An exposed phenylalanine sits on a strand of our target, the filamentous hemagglutinin N-terminal domain-containing protein of Proteus mirabilis, with largely polar loops nearby. The binder is a 115-residue nanobody. Every structure and outcome here is computed, and nothing is measured at the bench.

Target: NETNHNQAEILIAPKNTKGISYNKYDAFQVNDAGVILNNKKVGAELIINEVVDGATSFLTGNIAVVGNAAHVVIANPNGIECHNCSFSNTLQETLVTGKPIIDNEELIGYRLEKAIAPTNKGYGDGKSIDHIGKIVFSNKNDRSSSHSFNKLNIISNNIKLENSFISSKG

Starting nanobody: EVQLVESGGGLVQTGDSLRLSCAASGSTASEGIMAWFRQAPGKQRELVARVTAGGTPNYADFAKVRFTISRDTAKQTVYLQMSSLRPEDTAVYYCAVLLTTRKYWGQGTQVTVSS

Computed backbone of the complex, before any changes:
């Protein structure tokens, strides 16, 4: 019996002068109830979600931007698994096993990064390990369902599709 | 605010079975993914298995056949049943709760498999 979990809501950081809300987390997880990126007051054009500690992101529900639509970046050197995940009210979506590169408050690109060893309670230094995480798309229970994106960018040395199909509503 | 206590580790022989338990306390643990990771000497901590709040399990390739993760929501406890243990399974096994933007780890429990 799957219970209805409370949909998590993230109050994103204030945007910089170029419209970027840059958020750093020690994990980024989306359960089947989904998550809200609350952009109502911030009005960001680009919402960056960077995972800075060693945990693969497991995305199993909808990632919704509330307020102004935005480009959503999920950056996690340890990998990202989209398991029937979807996005709502996004201008485009970027999944990257690496770090966003900001210069003069603008996103100028991405650097693929090696995975980070997980730490307890943030005491460790998050030491890099000689491994690059992967981006995986998969479906629950062999159902052939599409993952829903507007304009998807996938930036990784290791991309895997497991019983899944990616579609875009461009 | 989430505390995790692992138990059930120990010294066993090749081919034995072992059941690890992890009890979570704290109000938000039921909303998260519960997982087992392991870290062998000189190696990086790696995912063994995870289970969603809704009970859906997932396994690393090396664990798919020999290990079973399960979750008792009423007790806020996750289990790892390990079968056909091998010396390469020797590691500290860590329980974790992965919430939306935070993670919590237990102290770890040692599993040693002798030949």
């Amino acid at each position: 019996n799957e219970t209805n979990h409370n949909q998590a809501e993230i109050l994103i950081a204030p945007k910089n002068t170029k419209g970027i809300s840059y958020n750093k987390y020690d994990a980024f997880q989306v359960n089947d109830a989904g998550v809200i990126l609350n952009n109502k007051k911030v009005g960001a054009e680009l919402i960056i979600n960077e995972v800075v500690d060693g945990a693969t992101s497991f995305l199993t529900g909808n990632i919704a931007v509330v307020g102004n639509a935005a480009h959503v970046v999920i950056a996690n050197p340890n990998g990202i698994e989209c398991h029937n995940c979807s996005f709502s009210n996004t201008l485009q979506e970027t999944l990257v096993t690496g770090k966003p590169i900001i210069d003069n408050e603008e996103l100028i690109g991405y650097r693929l990064e090696k995975a980070i060893a997980p730490t307890n309670k943030g005491y460790g230094d998050g030491k890099s390990i000689d491994h690059i995480g992967k981006i995986v798309f998969s479906n629950k229970n062999d159902r052939s369902s599409s993952h829903s994106f507007n304009k998807l960018n996938i930036i990784s040395n290791n991309i895997k599709l497991e019983n899944s199909f990616i579609s875009s509503k461009g | 605010e989430v505390q995790l206590v692992e138990s059930g580790g120990g010294l066993v022989q090749t081919g034995d079975s072992l059941r690890l338990s992890c009890a979570a306390s704290g109000s938000t643990a039921s909303e998260g993914i519960m997982a087992w990771f392991r870290q062998a000497p000189g190696k990086q901590r790696e995912l063994v298995a995870r289970v969603t709040a809704g009970g859906t399990p997932n396994y690393a390739d090396f664990a798919k056949v020999r290990f079973t993760i399960s979750r008792d929501t009423a007790k806020q406890t996750v289990y790892l049943q390990m079968s056909s243990l091998r010396p390469e399974d020797t590691a500290v096994y860590y329980c974790a709760v992965l919430l939306t933007t935070r993670k919590y780890w237990g102290q770890g429990t040692q599993v040693t498999v002798s030949s």

Numbering runs sequentially along each chain, without an antibody scheme. The phenylalanine is target F58, and the nanobody meets it with I33 of CDR1, R50 of CDR2 and L98 of CDR3. Each mutant is made from the running best, initially this starting design, and compared with it.

## Threonine at 98

We begin with L to T at position 98, where the leucine rests against target Q29 and F58. For this variant, we'd expect binding on par with the running best's. Threonine keeps Q29 but loses F58, and the pose shifts. New framework contacts with target P118 and T119 may compensate.

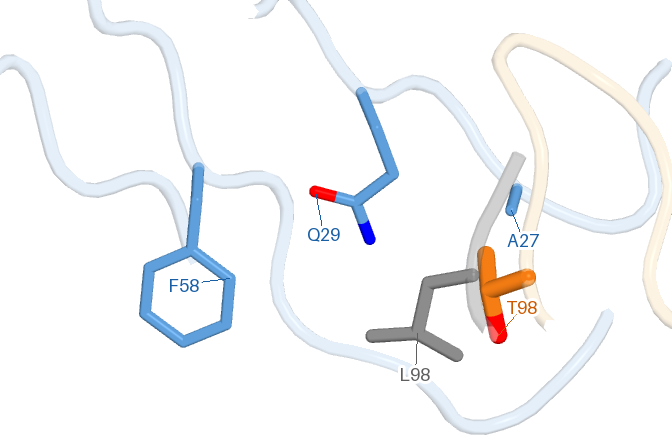
L to T at position 98 near target Q29 and F58, with the old side chain gray, the new one orange and the target's residues blue. Dashes in these pictures mark polar contacts in a single prediction; a bond that most other predictions lack is treated as absent in the text.

## Serine at 98

L to S at position 98 replaces the same leucine, again on target Q29 and F58. The mutation is predicted to be binding-neutral. Serine also keeps only Q29, and the nanobody resettles with its F37 against target P118. At this stage the interface seems able to rearrange around a smaller residue.

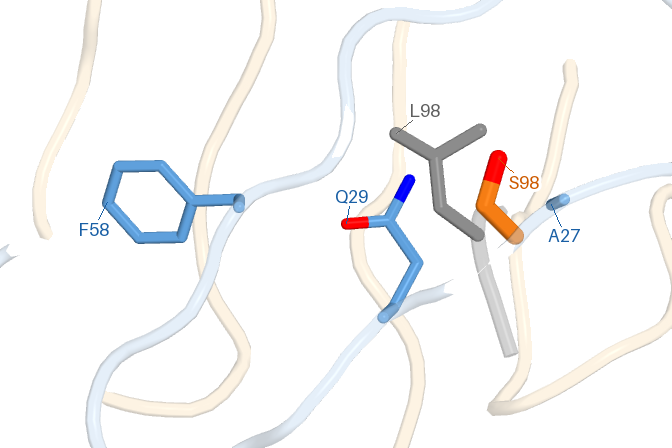
L to S at position 98, with target A27, Q29 and F58.

## Positions 99 and 102

This mutant combines L to D at position 99 with R to K at position 102. The leucine grazes target A27 and Q29, and the arginine grazes D26 and A27. Predicted affinity turns out unchanged. Both replacements stay just as peripheral, which probably explains the tolerance.

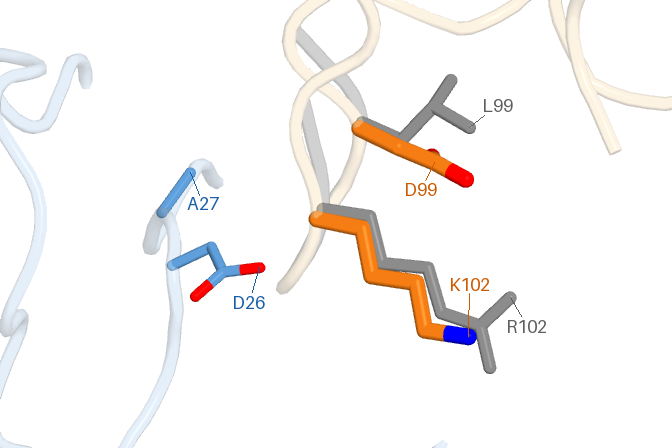
L to D at position 99 and R to K at position 102, with target D26 and A27.

## Aspartate at 54

G to D at position 54 adds a charge to CDR2, where the glycine only brushes target H5. Modelled binding holds steady. The aspartate finds no lasting partner, so its charge presumably stays in solvent.

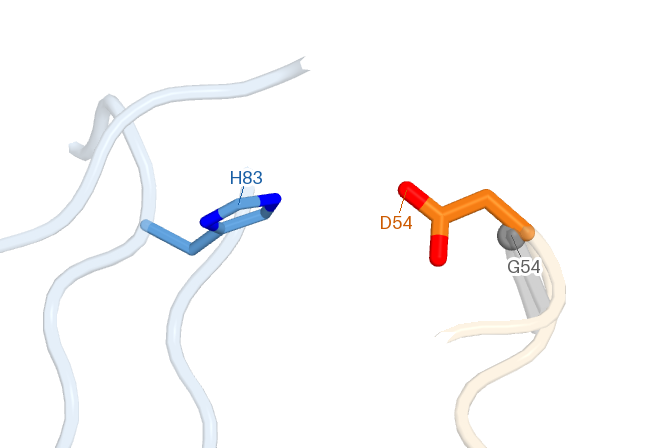
G to D at position 54 with target H83, the old binder superimposed on the new pose.

## Isoleucine at 99

L to I at position 99 changes the leucine that skims target A27 and Q29. We'd expect weaker binding than the running best's. Isoleucine makes no stable contact, and the neighbouring L98 comes off target F58. Neutral mutants lose that contact too, so it is an incomplete explanation. Branching close to the backbone may suit this loop poorly.

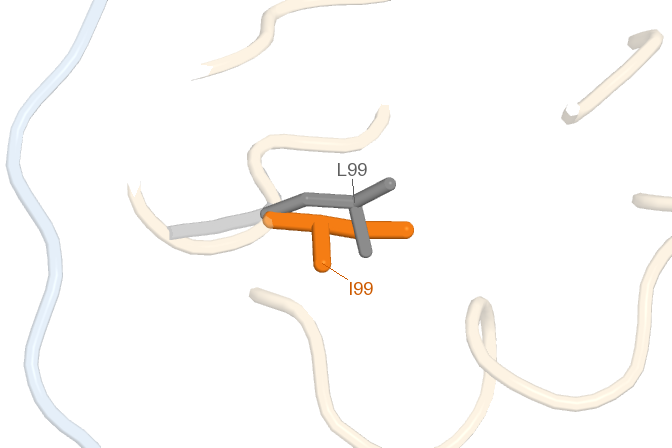
L to I at position 99, with no target residue near enough to draw.

## Arginine at 101

T to R at position 101 replaces a threonine nestled against target I10 and Y25. This is a predicted loss for binding. The mutant has no reliable pose from which to read contacts, though a long, charged side chain is plausibly a poor fit for that hydrophobic patch.

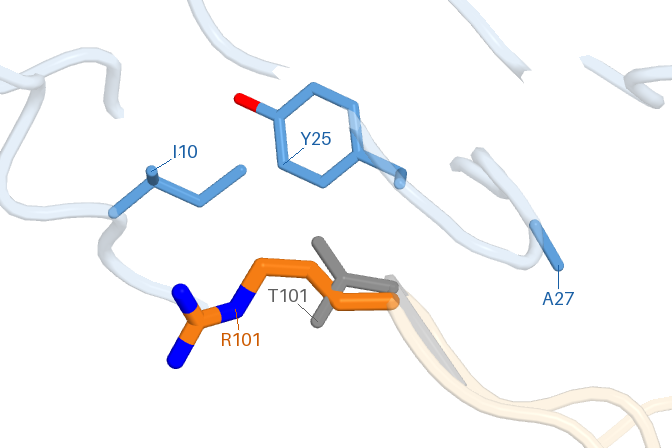
T to R at position 101, with target I10, Y25 and A27.

## Alanine at 54

G to A at position 54 adds a methyl group to the glycine beside target H5. Computed affinity comes out about the same. The alanine lightly touches target D32, apparently too little to matter. The starting design remains the running best.

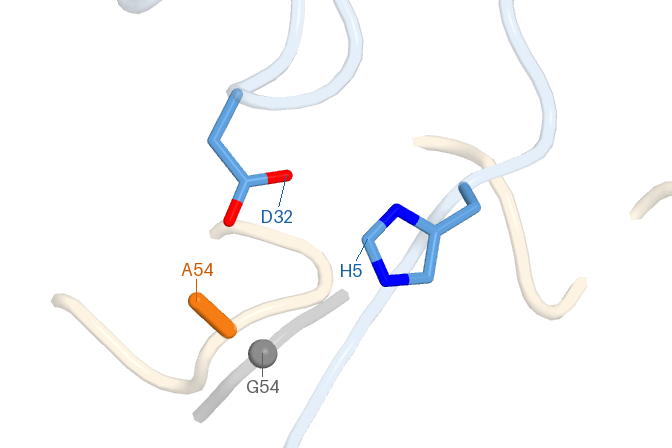
G to A at position 54, with target H5 and D32.

## Proline at 100

Next is T to P at position 100. The threonine lies against target A8 and I10 and makes a main-chain hydrogen bond with Q29. Predicted binding is much higher, and this becomes the running best. Proline keeps I10 and the Q29 bond, while the backbone of nanobody G54 gains a hydrogen bond to target D32. With so little changing locally, I suspect the ring holds CDR3 in its bound shape, reducing the cost of ordering the loop.

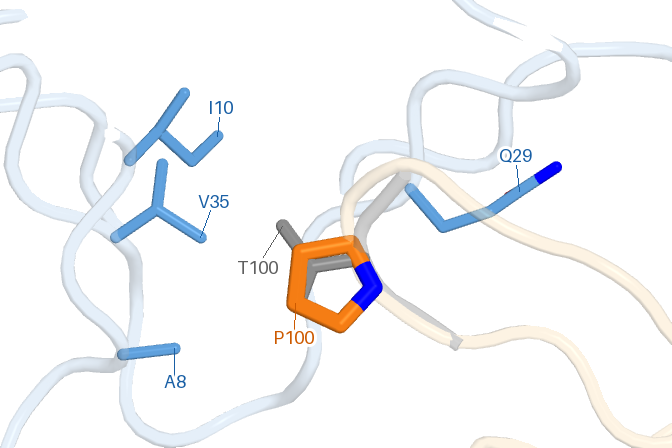
T to P at position 100, with target A8, I10, Q29 and V35.

## Positions 50 and 57

R to F at position 50 comes together with P to T at position 57. The arginine leans on target F58 and forms a salt bridge with E81, while the proline has no steady partner. We'd expect stronger binding than the running best's, and both mutations are carried forward.

F50 gives up the salt bridge and packs against target F58, T60 and H83, and the T57 backbone hydrogen-bonds to target K140. In the framework, F37 reaches target F58 and D61 pairs with target K160. An aromatic cluster is an attractive explanation, but removing the proline also frees the backbone, and we cannot divide the credit.

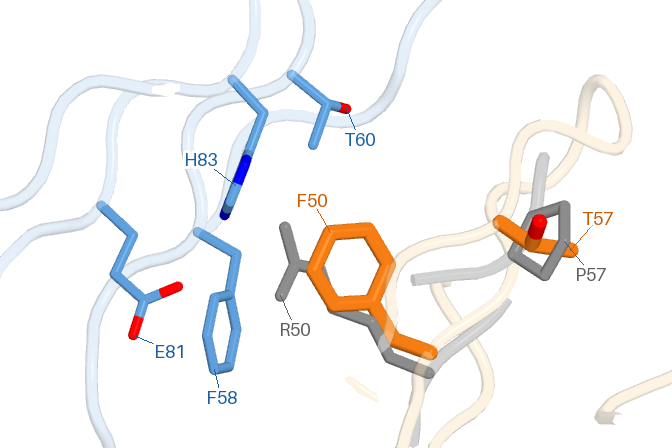
R to F at position 50 and P to T at position 57, with target F58, T60, E81 and H83.

## Serine at 53

A to S at position 53 alters an alanine that touches target H5 and hydrogen-bonds through its backbone to N31. The mutation is computed to be binding-neutral. Serine adds hydrogen bonds to target N31 and D32 but loses H5. The new bonds may merely replace ones to water.

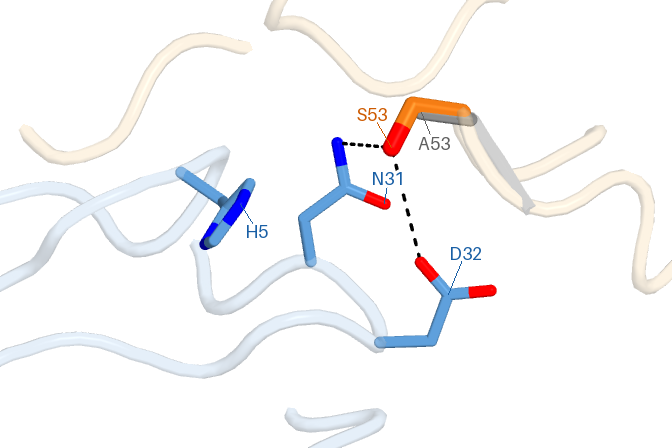
A to S at position 53, with target H5, N31 and D32.

## Position 99 revisited

L to I at position 99 returns on the current background, where the leucine just grazes target Q29. Predicted affinity again turns out lower. Isoleucine grazes Q29 too, so direct contacts don't explain it. Since aspartate was tolerated here in a double mutant, the branching may be what disturbs the loop.

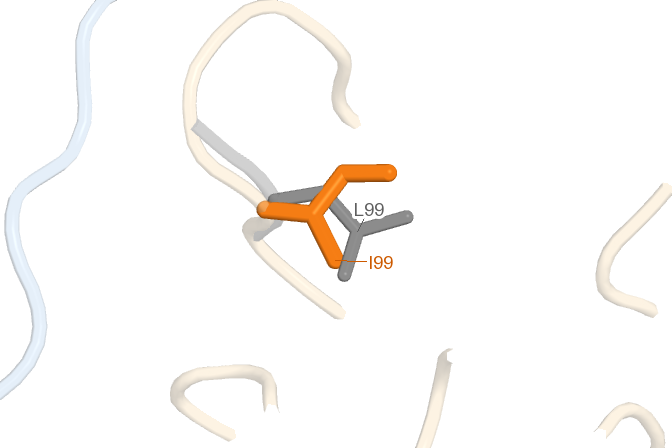
L to I at position 99, with no target residue within drawing range.

## Aspartate at 52

T to D at position 52 replaces a threonine that hydrogen-bonds to target D32 and packs against both D32 and T60. Modelled binding is steady. The aspartate hydrogen-bonds to T60 and the D32 backbone, but also brings two negative charges close together. These effects may roughly cancel.

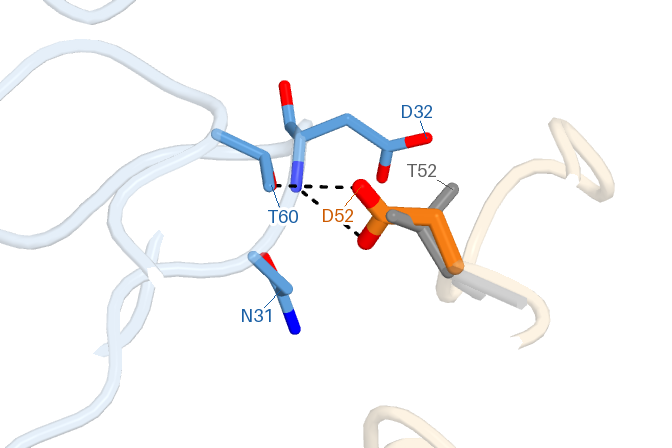
T to D at position 52, with target N31, D32 and T60.

## Positions 54 and 102

Here G to D at position 54 is paired with R to N at position 102. The glycine backbone now bonds to target D32, and the arginine skims target D26 and A27. We'd expect far weaker binding than the running best's.

D54 loses the backbone bond and presses its charge against target D32, while N102 only brushes A27. Repulsion is plausible, since the earlier, tolerated aspartate at 54 had no such neighbour. The loss of the arginine could contribute as well.

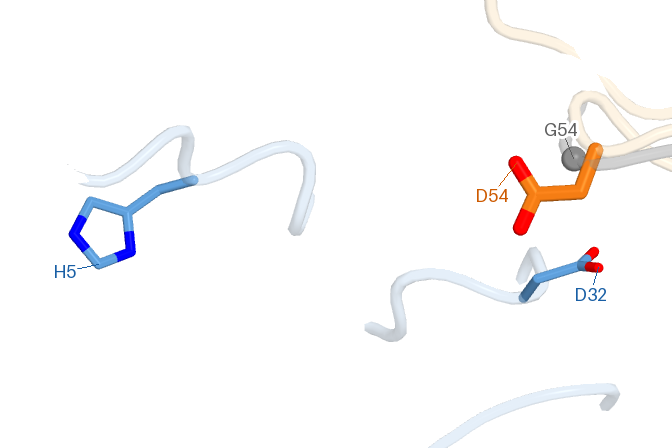
G to D at position 54, with target H5 and D32.

## Glutamine at 100

P to Q at position 100 removes the proline that sits on target I10 and bonds through its backbone to Q29. This is a predicted loss for binding. Glutamine keeps both contacts and adds target A8, much like the original threonine. That supports the idea that proline contributes rigidity.

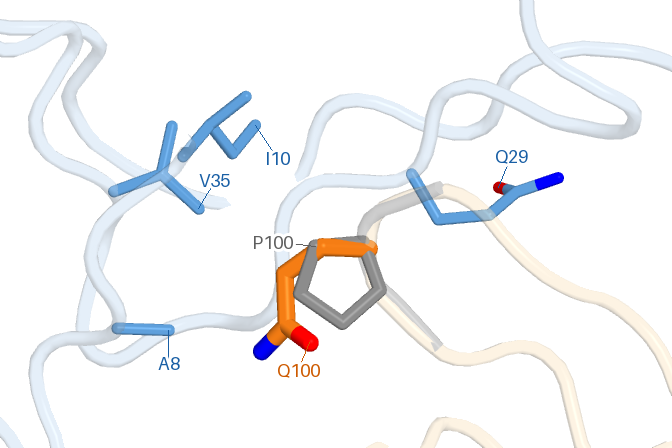
P to Q at position 100, with target A8, I10, Q29 and V35.

## Positions 52 and 101

This mutant has T to L at position 52 and T to F at position 101. The first threonine contacts target D32 and T60, and the second I10 and Y25. Computed affinity turns out far lower, and no trustworthy pose emerges. Leucine cannot make the side-chain hydrogen bond to D32, and phenylalanine may be too bulky, but either or both could be responsible.

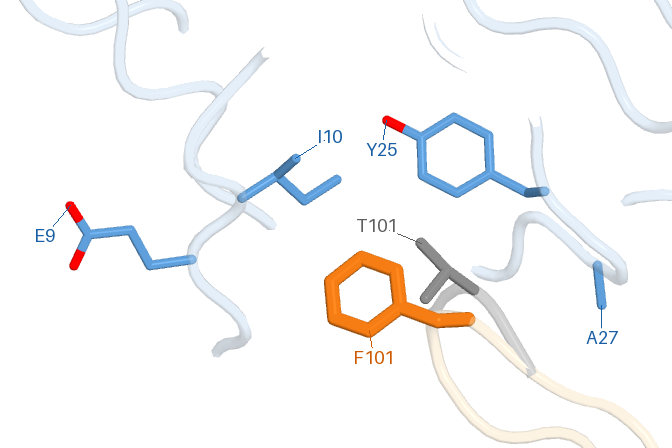
T to F at position 101, with target E9, I10, Y25 and A27.

## Position 101 revisited

T to R at position 101 is now made on the current running best, whose threonine still lies against target I10 and Y25. Predicted binding is much lower. This time the arginine is placed against both residues, while nanobody D61 loses its salt bridge to target K160. Touching the same partners is apparently not enough, and the patch probably prefers something compact and uncharged.

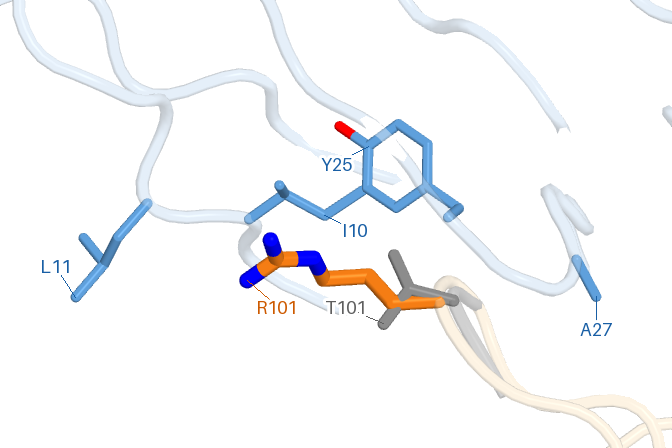
T to R at position 101, with target I10, L11, Y25 and A27.

## Position 98 revisited

L to T at position 98 again takes the leucine from target Q29 and F58. We'd expect much weaker binding than the running best's, and the mutant has no dependable pose. The same mutation was neutral in the starting design. Perhaps the interface, now with P100 and F50, can no longer shift to make up for the missing leucine.

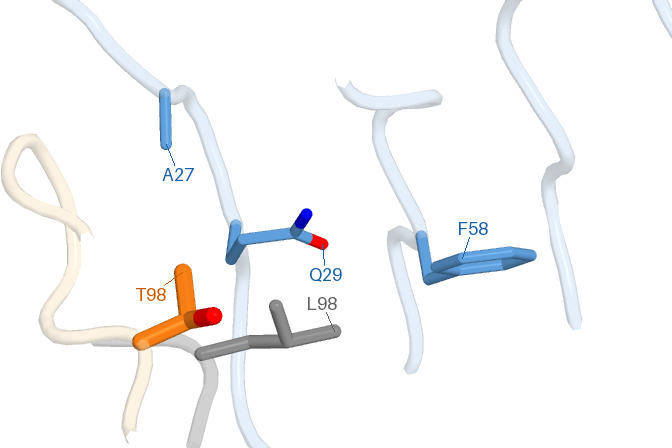
L to T at position 98, with target A27, Q29 and F58.

## Alanine at 103

K to A at position 103 trims a lysine that packs against target D53 and A55, forms a salt bridge with D53 and hydrogen-bonds to the T119 backbone. This is a predicted gain for binding, and the mutant becomes the running best. Alanine only grazes target A27, A55 and G122, so the contacts don't account for the gain. Possibly, immobilising and desolvating the lysine costs more than its bonds return.

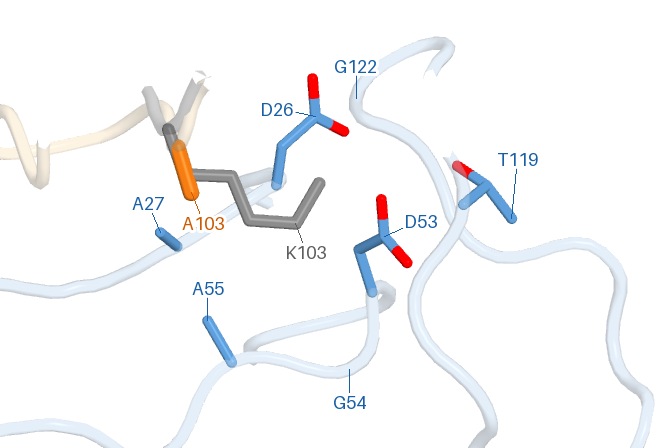
K to A at position 103, with target residues including A27, D53, A55, T119 and G122.

## What this target wants

The best design overall carries R to F at position 50, P to T at position 57, T to P at position 100 and K to A at position 103. It is predicted to bind far better than the start, with a confidently modelled interface.

Final nanobody: EVQLVESGGGLVQTGDSLRLSCAASGSTASEGIMAWFRQAPGKQRELVAFVTAGGTTNYADFAKVRFTISRDTAKQTVYLQMSSLRPEDTAVYYCAVLLPTRAYWGQGTQVTVSS

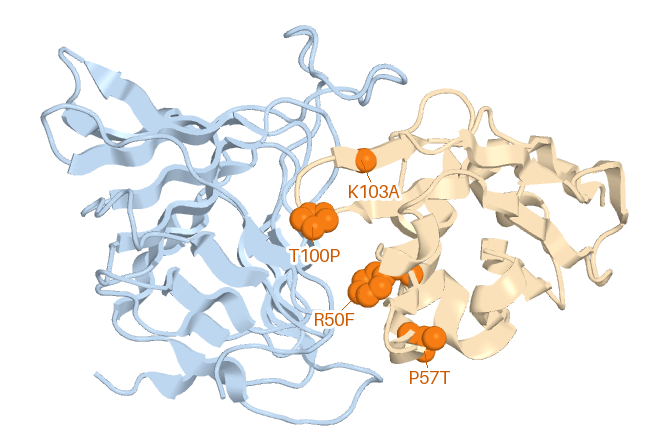
The final complex, with the target pale blue, the binder pale orange and the side chains that differ from the start as orange spheres.

The predictions favor hydrophobic cover for target F58, supplied by nanobody F37, L47, F50 and L98, although F50 was only tested together with T57. In CDR3 they favor proline at 100 against target A8 and I10, and a compact threonine at 101 against I10 and Y25. Both also pair their backbones with the target, at D26, A27 and Q29. Alanine is preferred to lysine at 103.

Facing target N31 and D32, the predictions favor keeping small residues at CDR2 positions 52 to 54, with a hydrogen-bonding side chain at 52 and the backbones of A53 and G54 free to bond. At the edge, framework Q44, R45 and W105 rest on target P118, I129 and H131, though none was varied.

They argue against arginine at 101, isoleucine at 99, giving up the proline at 100 and shrinking L98 in the improved interface. More tentatively, they discourage aspartate at 54 when it meets target D32. Extra polar contacts alone bring no dependable predicted gain, and a mutation tolerated on one background needs checking again on the next.